Researcher: An exposed valine sits on a strand of this YraN family protein, with a charged helix on one side of the site and a leucine-bearing loop on the other.

The target sequence is: MSQLPKRSNGERSDGHQIELFIADELRKRGFVILEQNYKMGFLEVDLIALEGDVLCFIEVKARNRPFVLSELDVLIPPTKQQNMVQVADVFCRNLRGLRYSNVRYDYALVYLPDSTTPRQVQYIRNAFVPTLL

The starting nanobody is: QVQLVESGGGSAQPGGSLRLSCAVSGSTSRIVAAGWFRQAPGKQRELVARIYPANGATNYADSVKGRFTISRDNGWNTVYLQSNSLKPEDSAVYYCNVIDYNRRTLEVYDYWGQGTQVTVSS

Predicted complex (target, then binder):
């Protein structure tokens, strides 16, 4: 039996194209994109952007079926959420110049029905709020 | 380190046109957005138009869509706002804005010009 293929540069390249599409869609909605595929060691965040004076850390998910909101915790589990918060913490501590009013964690959900062109984007603001303390 | 100087403001009749220019000087790292905002007396500053260097995309306030066009020269040394079919409600101080991002140093700078007055007769 053949093994399932391991993750490759091709998978990263496909994910990059979807992130480029989302970045363009967010620009059309007035966002200012700061970073795409931001990496800090082994941690990463798909997009970092400004919506007005709100600094947004954005995870992009794509699949060939429509999204159901009850699935969000499975799609972006608590460990991924913690990684996003960790990146945001370091990014914000080192960020200079710009004053922002708040930090927000958002999801961009992309439905890809057997096409290279996404058909639906569902953008969820405040997809989660980090644990206090 | 970046200076923005607006020009092209002034008085216009209703239905007239003005072309605003914003000269961008100094050392930029990576301009991630450039645009025009306006502020009328007693009102909050509002976005009029924005252009994004990454892909040339634009964003306009609903109140100016179809009448105003944002553009730039090839070197991003000047950002323009072609303001057609002017109305008295377009009267405001117009500000150029540039957001510059240095990804190596994590520096984001939000630069503003001093503004140029646009006055449309009633």
């Amino acid at each position: 039996m053949s093994q399932l293929p391991k993750r490759s540069n091709g998978e990263r390249s496909d994910g990059h194209q979807i992130e480029l599409f989302i970045a363009d869609e967010l620009r059309k909605r007035g966002f200012v994109i700061l970073e795409q595929n931001y990496k800090m060691g082994f941690l990463e965040v798909d997009l970092i952007a400004l919506e007005g004076d709100v600094l947004c850390f954005i995870e992009v998910k794509a699949r060939n079926r429509p999204f159901v909101l009850s699935e969000l915790d499975v799609l972006i589990p608590p460990t991924k959420q913690q990684n996003m918060v960790q990146v945001a913490d370091v990014f914000c501590r080192n960020l200079r110049g710009l004053r922002y009013s708040n930090v927000r964690y958002d999801y961009a959900l992309v439905y890809l029905p057997d096409s290279t062109t996404p058909r639906q984007v569902q953008y969820i603001r405040n997809a989660f709020v980090p644990t206090l303390l | 380190q970046v200076q923005l100087v607006e020009s092209g403001g002034g008085s216009a009749q209703p239905g007239g046109s003005l072309r605003l220019s914003c000269a961008v000087s100094g050392s930029t790292s990576r301009i991630v957005a450039a645009g025009w905002f306006r502020q009328a007396p007693g009102k909050q500053r509002e976005l009029v138009a924005r252009i994004y260097p990454a892909n040339g995309a634009t964003n306009y306030a609903d109140s100016v869509k179809g009448r105003f066009t944002i553009s730039r020269d090839n070197g991003w040394n000047t950002v323009y706002l072609q303001s057609n079919s002017l109305k008295p409600e377009d009267s405001a101080v117009y500000y150029c804005n540039v957001i510059d991002y240095n990804r190596r140093t994590l520096e984001v700078y939000d630069y503003w010009g001093q503004g140029t007055q646009v006055t449309v007769s009633s």

Modeller: That valine, target Val32, meets all three of the nanobody's binding loops, the CDRs. Numbering is sequential along each chain, not an antibody scheme. Every structure here, and every gain, loss or tie, is computed rather than measured.

Researcher: I need a binder at least as good as the start. Does N55H with V108E clear that bar?

Modeller: No, it is predicted to fall far short. Originally, binder Asn55 hydrogen-bonds to target Asp24, and binder Val108 nestles among target Leu34, Leu95 and Leu98. The variant cannot be placed reliably. Burying a charge among leucines is probably costly, but either substitution could be responsible.

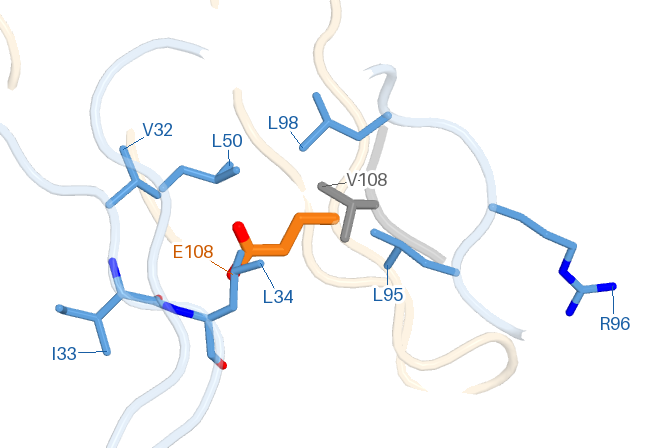
V108E laid onto the earlier pose near target Leu34, Leu95 and Leu98, with the old side chain gray, the new one orange and target residues blue. Each close-up shows one of several predicted models, with close polar atoms joined by dashes; the text goes by what most predictions agree on, which may be fewer bonds.

Researcher: What is the expected outcome of N59Y with E107A?

Modeller: Probably improved binding, and both carry forward. In CDR2, Asn59 hydrogen-bonds to the backbone of target Lys28, whereas tyrosine lies across target Lys28, Arg29 and Gly30. Binder Tyr52 also gains a bond to that glycine's backbone. These gains may outweigh the salt bridge lost between binder Glu107 and target Arg96.

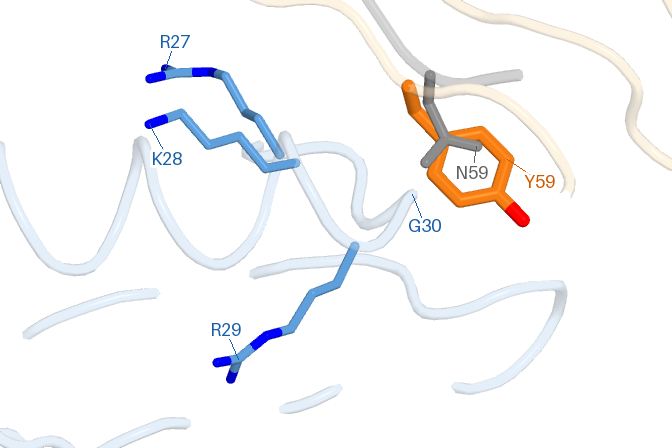
N59Y beside target Lys28, Arg29 and Gly30.

Researcher: Is Y59E with L106M worse than the best design so far?

Modeller: Yes, far worse in the prediction. Binder Met106 keeps leucine's contacts with target Phe91, Asn94 and Arg96, but Glu59 only grazes the helix end, and binder Arg50 and Tyr52 lose their bonds to target Gly30. That patch seems to prefer a ring's broad surface to a complementary charge.

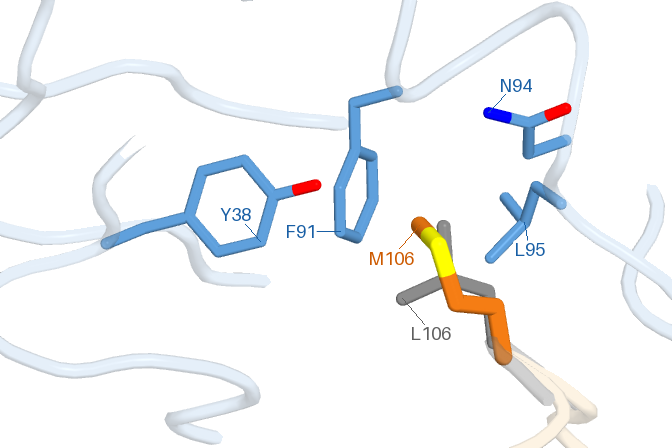
L106M beside target Phe91 and Asn94.

Researcher: Does R30V with Y52L and N55G at least match the best design so far?

Modeller: No, its predicted binding is much poorer, with no dependable placement. The original binder residues all make hydrogen bonds: Arg30 to the backbone of target Leu34, Tyr52 to that of target Arg27, Gly30 and Phe31, and Asn55 to target Asp24. The replacements lack polar side chains, but their effects cannot be separated.

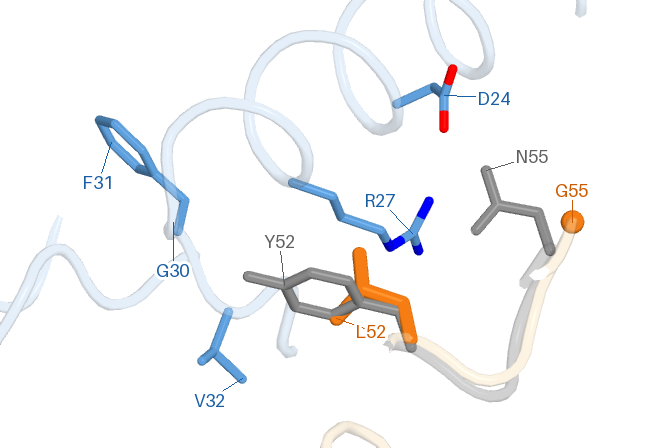
Y52L and N55G laid onto the earlier pose near target Asp24, Arg27 and Phe31.

Researcher: What should I expect from Y52H with Y59F?

Modeller: Probably unchanged binding, so neither is kept. Binder Phe59 covers the same residues as tyrosine, suggesting the hydroxyl is dispensable. Binder His52 retains only target Arg27 among tyrosine's partners, while binder Ala57 settles against that arginine, perhaps compensating.

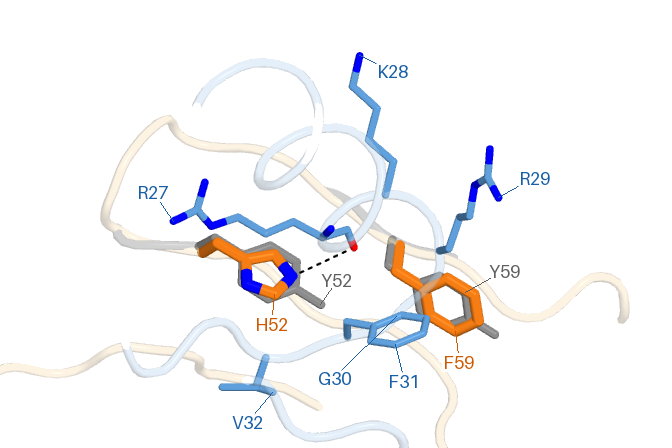
Y52H and Y59F along target Arg27 through Val32.

Researcher: Is the combination of Y52V, N55M and Y101F worse at binding?

Modeller: Yes, it is predicted to be far worse, and its position is uncertain. The substitutions remove the groups that hydrogen-bond to the target's backbone around Arg27, to its Asp24 and to its Glu35. Every variant replacing binder Asn55 so far fares badly, though never with that change alone.

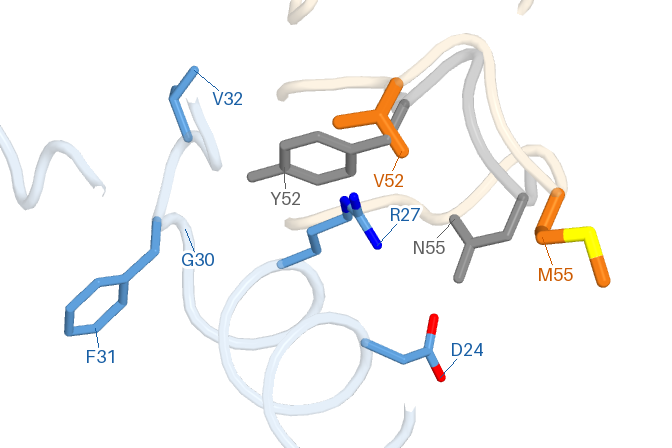
Y52V and N55M near target Asp24, Arg27 and Val32.

Researcher: Does R30T with Y52S and D110P clear the bar?

Modeller: Yes, it is predicted to surpass it, and all three carry forward. In CDR3, Pro110 rests against target Leu98, which aspartate only brushes. Binder Thr30 gives up arginine's bond to target Leu34, and Ser52 loses tyrosine's hydrogen bonds but joins binder Ala57 against target Arg27. Better nonpolar contact may help, though the contacts do not fully explain the gain.

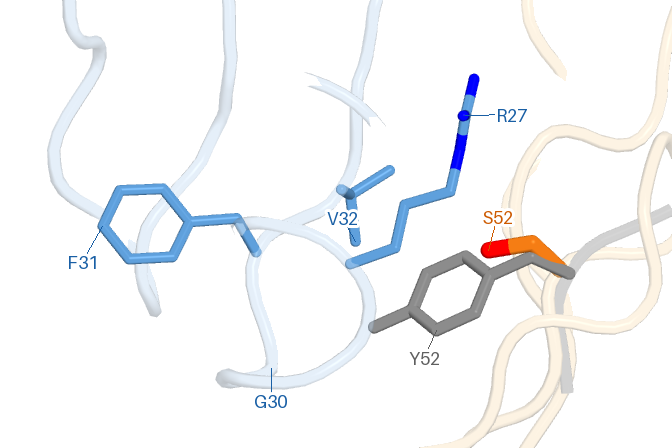
Y52S beside target Arg27, Gly30, Phe31 and Val32.

Researcher: What is the likely effect of Y101K with T105A?

Modeller: Diminished binding is expected. Binder Lys101 still lies against target Leu34 and Glu35, trading tyrosine's hydrogen bond for a salt bridge. However, binder Arg103 loses its own bridge to Glu35, so the two positive charges may compete. The two chains' Val32 residues also part, and binder Ala105 loses threonine's faint contact with target Asn94 and Arg96.

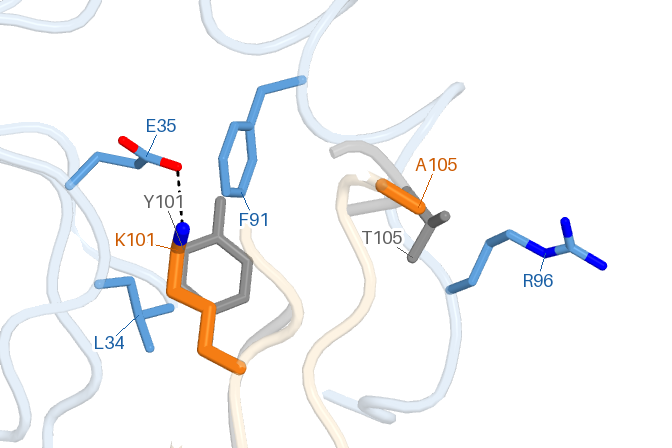
Y101K and T105A with target Leu34, Glu35 and Arg96.

Researcher: Does V108N with Y109F bind worse than the best design so far?

Modeller: Yes, far worse as modelled, with no trustworthy bound arrangement. Binder Val108 touches target Leu34 and Leu98 while its backbone pairs with target Arg96 and Leu98, and binder Tyr109 covers target Gly97. Phenylalanine keeps the ring, so a polar asparagine among leucines is the likelier cause, echoing V108E.

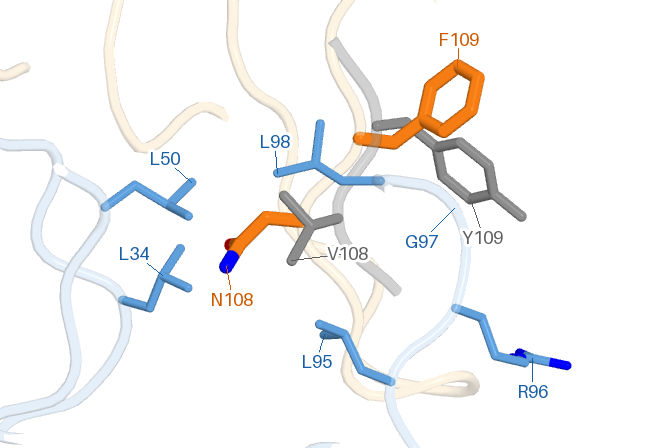
V108N and Y109F laid onto the earlier pose near target Leu34, Gly97 and Leu98.

Researcher: Does A107E with P110D hold level with the best design so far?

Modeller: Yes, it is predicted to match it, and Ala107 and Pro110 stay. Binder Glu107, like alanine, only skims target Arg96, without its original salt bridge. Binder Asp110 sits more loosely on target Leu98, and binder Val108 loses contact with target Leu34. Since both substitutions restore starting residues, the tie suggests the earlier gains do not depend on that alanine and proline.

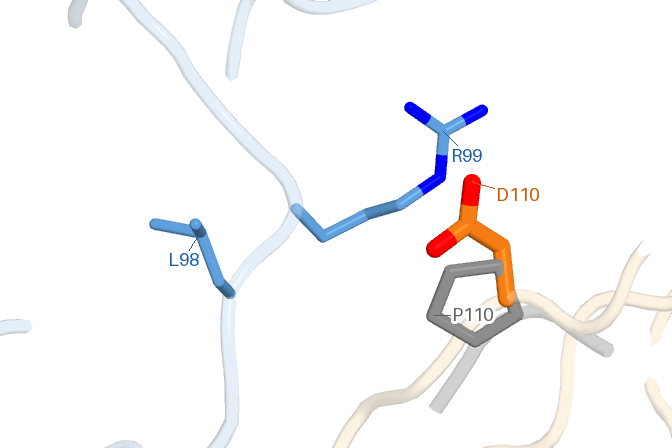
P110D beside target Leu98 and Arg99.

Researcher: What outcome is expected for A57L with Y101R and Y109K?

Modeller: Probably weaker binding. The nanobody shifts: its Leu57 meets target Lys28 instead of Arg27, its Arg101 bonds to the backbone of target Ile33 and Leu34 instead of Glu35, and its Lys109 leaves target Gly97 to graze Leu95. New contacts around target Gly52 and Asp53 apparently fail to repay those lost at target Gly30 and Val32.

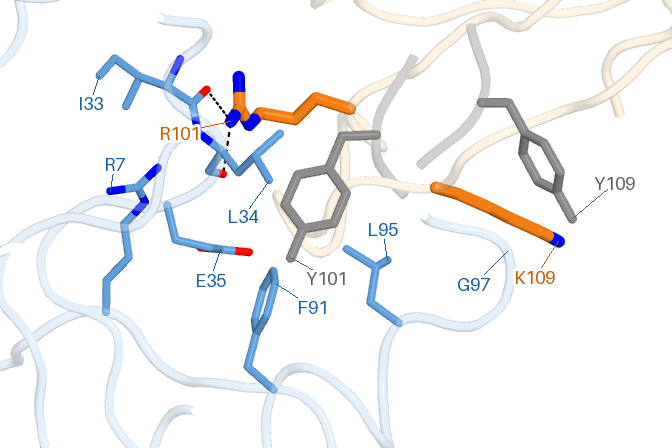
Y101R and Y109K with target Ile33, Leu34, Glu35, Leu95 and Gly97.

Researcher: Is T105H with A107P worse at binding?

Modeller: Yes, the predicted drop is large. Binder His105 finds no lasting partner, where threonine has marginal ones. Binder Pro107 touches target Arg96 more fully than alanine, but neighbouring Leu106 loses its backbone bond to that arginine, and binder Arg103 loses close packing with target Glu35. Proline's rigid ring may distort the backbone pairing.

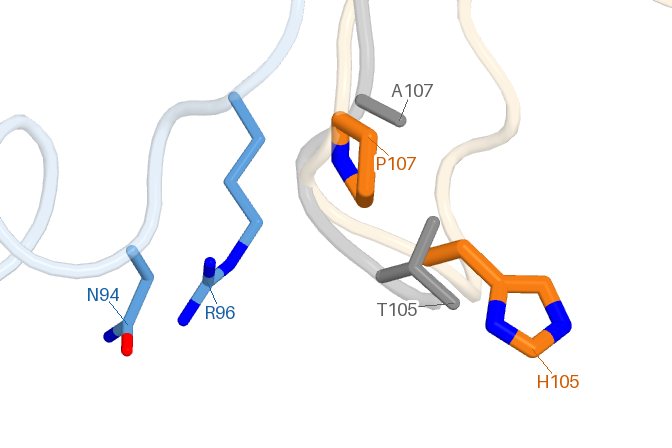
T105H and A107P beside target Asn94 and Arg96.

Researcher: Is R50T with Y109R at least as good as the best design so far?

Modeller: No, it falls short in the prediction. Binder Arg50 bonds to the backbone of target Gly30 and leans on target Val32, and threonine seems too short to do either. Binder Arg109 hardly reaches target Gly97, whose exposed backbone may suit a flat ring better.

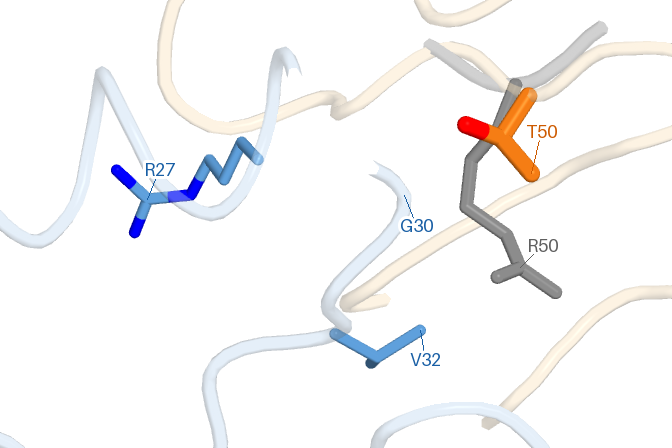
R50T near target Arg27, Gly30 and Val32.

Researcher: What is predicted for Y101N with T105I?

Modeller: Probably much weaker binding. Binder Asn101 bonds to the backbone of target Leu34 but gives up tyrosine's coverage of Leu34 and Glu35, and its bond to the latter. Binder Ile105 makes no sustained contact. Threonine there contributes little contact anyway, so the missing tyrosine is the more plausible cause.

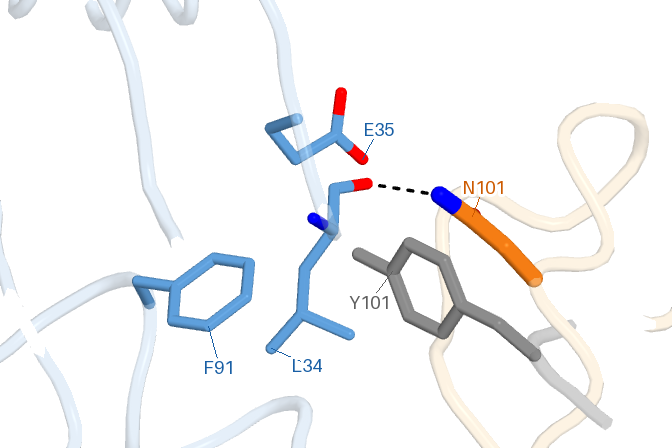
Y101N near target Leu34, Glu35 and Phe91.

Researcher: Is V32F with T58E and R103K worse than the best design so far?

Modeller: Yes, computed binding is far worse. In CDR1, the bulkier Phe32 meets target Ile33 and Leu34 instead of target Val32. Binder Lys103 still touches target Glu35 but lacks arginine's salt bridge and its bond to the Leu34 backbone, so charge alone seems insufficient. Binder position 58 stays peripheral, and no single substitution can be blamed.

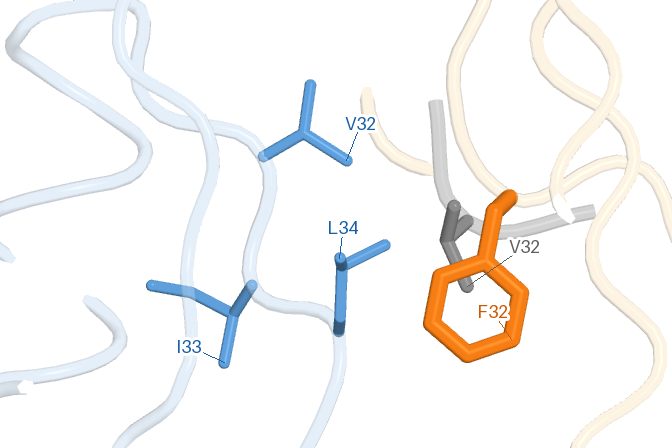
Binder V32F beside target Val32, Ile33 and Leu34.

Researcher: Which design is best overall?

Modeller: The one carrying R30T, Y52S, N59Y, E107A and D110P. It is predicted to bind far better than the start, with a confidently modelled interface.

Its sequence is: QVQLVESGGGSAQPGGSLRLSCAVSGSTSTIVAAGWFRQAPGKQRELVARISPANGATYYADSVKGRFTISRDNGWNTVYLQSNSLKPEDSAVYYCNVIDYNRRTLAVYPYWGQGTQVTVSS

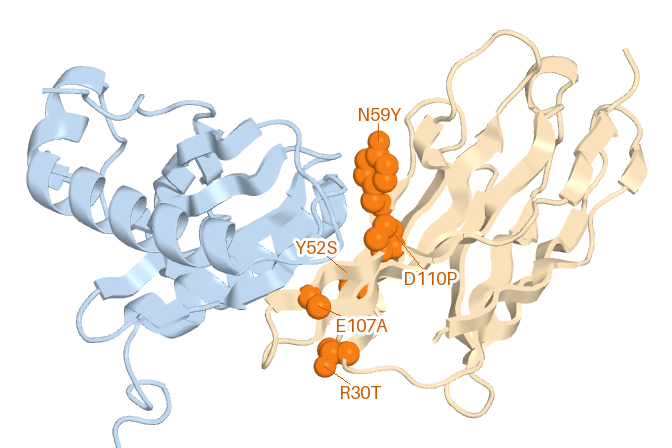
The final complex, with the target pale blue, the binder pale orange and side chains that differ from the start as orange spheres.

Researcher: What does this target want from a binder?

Modeller: Every trial combines substitutions, so individual preferences are inferences. Along the target's strand, the predictions favor compact nonpolar binder residues, Val32, Ala33 and Ile99, around target Val32, with the long binder Arg50 reaching target Gly30. They also favor binder Tyr101 and Arg103 together against target Leu34 and Glu35.

At the helix, they favor an aromatic ring at binder position 59 and binder Asn55 bonded to target Asp24, while binder position 52 can accept histidine or serine. At the target's loop, they favor backbone pairing through binder Leu106 and Val108, a hydrophobic side chain at 108, and a ring at 109 over target Gly97.

In the binder, they argue against polar residues at 108, proline at 107, glutamate at 59, extra bulk at 32, and replacing Tyr101 with a small or positively charged residue. A new salt bridge or hydrogen bond is not expected to help if it displaces the contacts around it.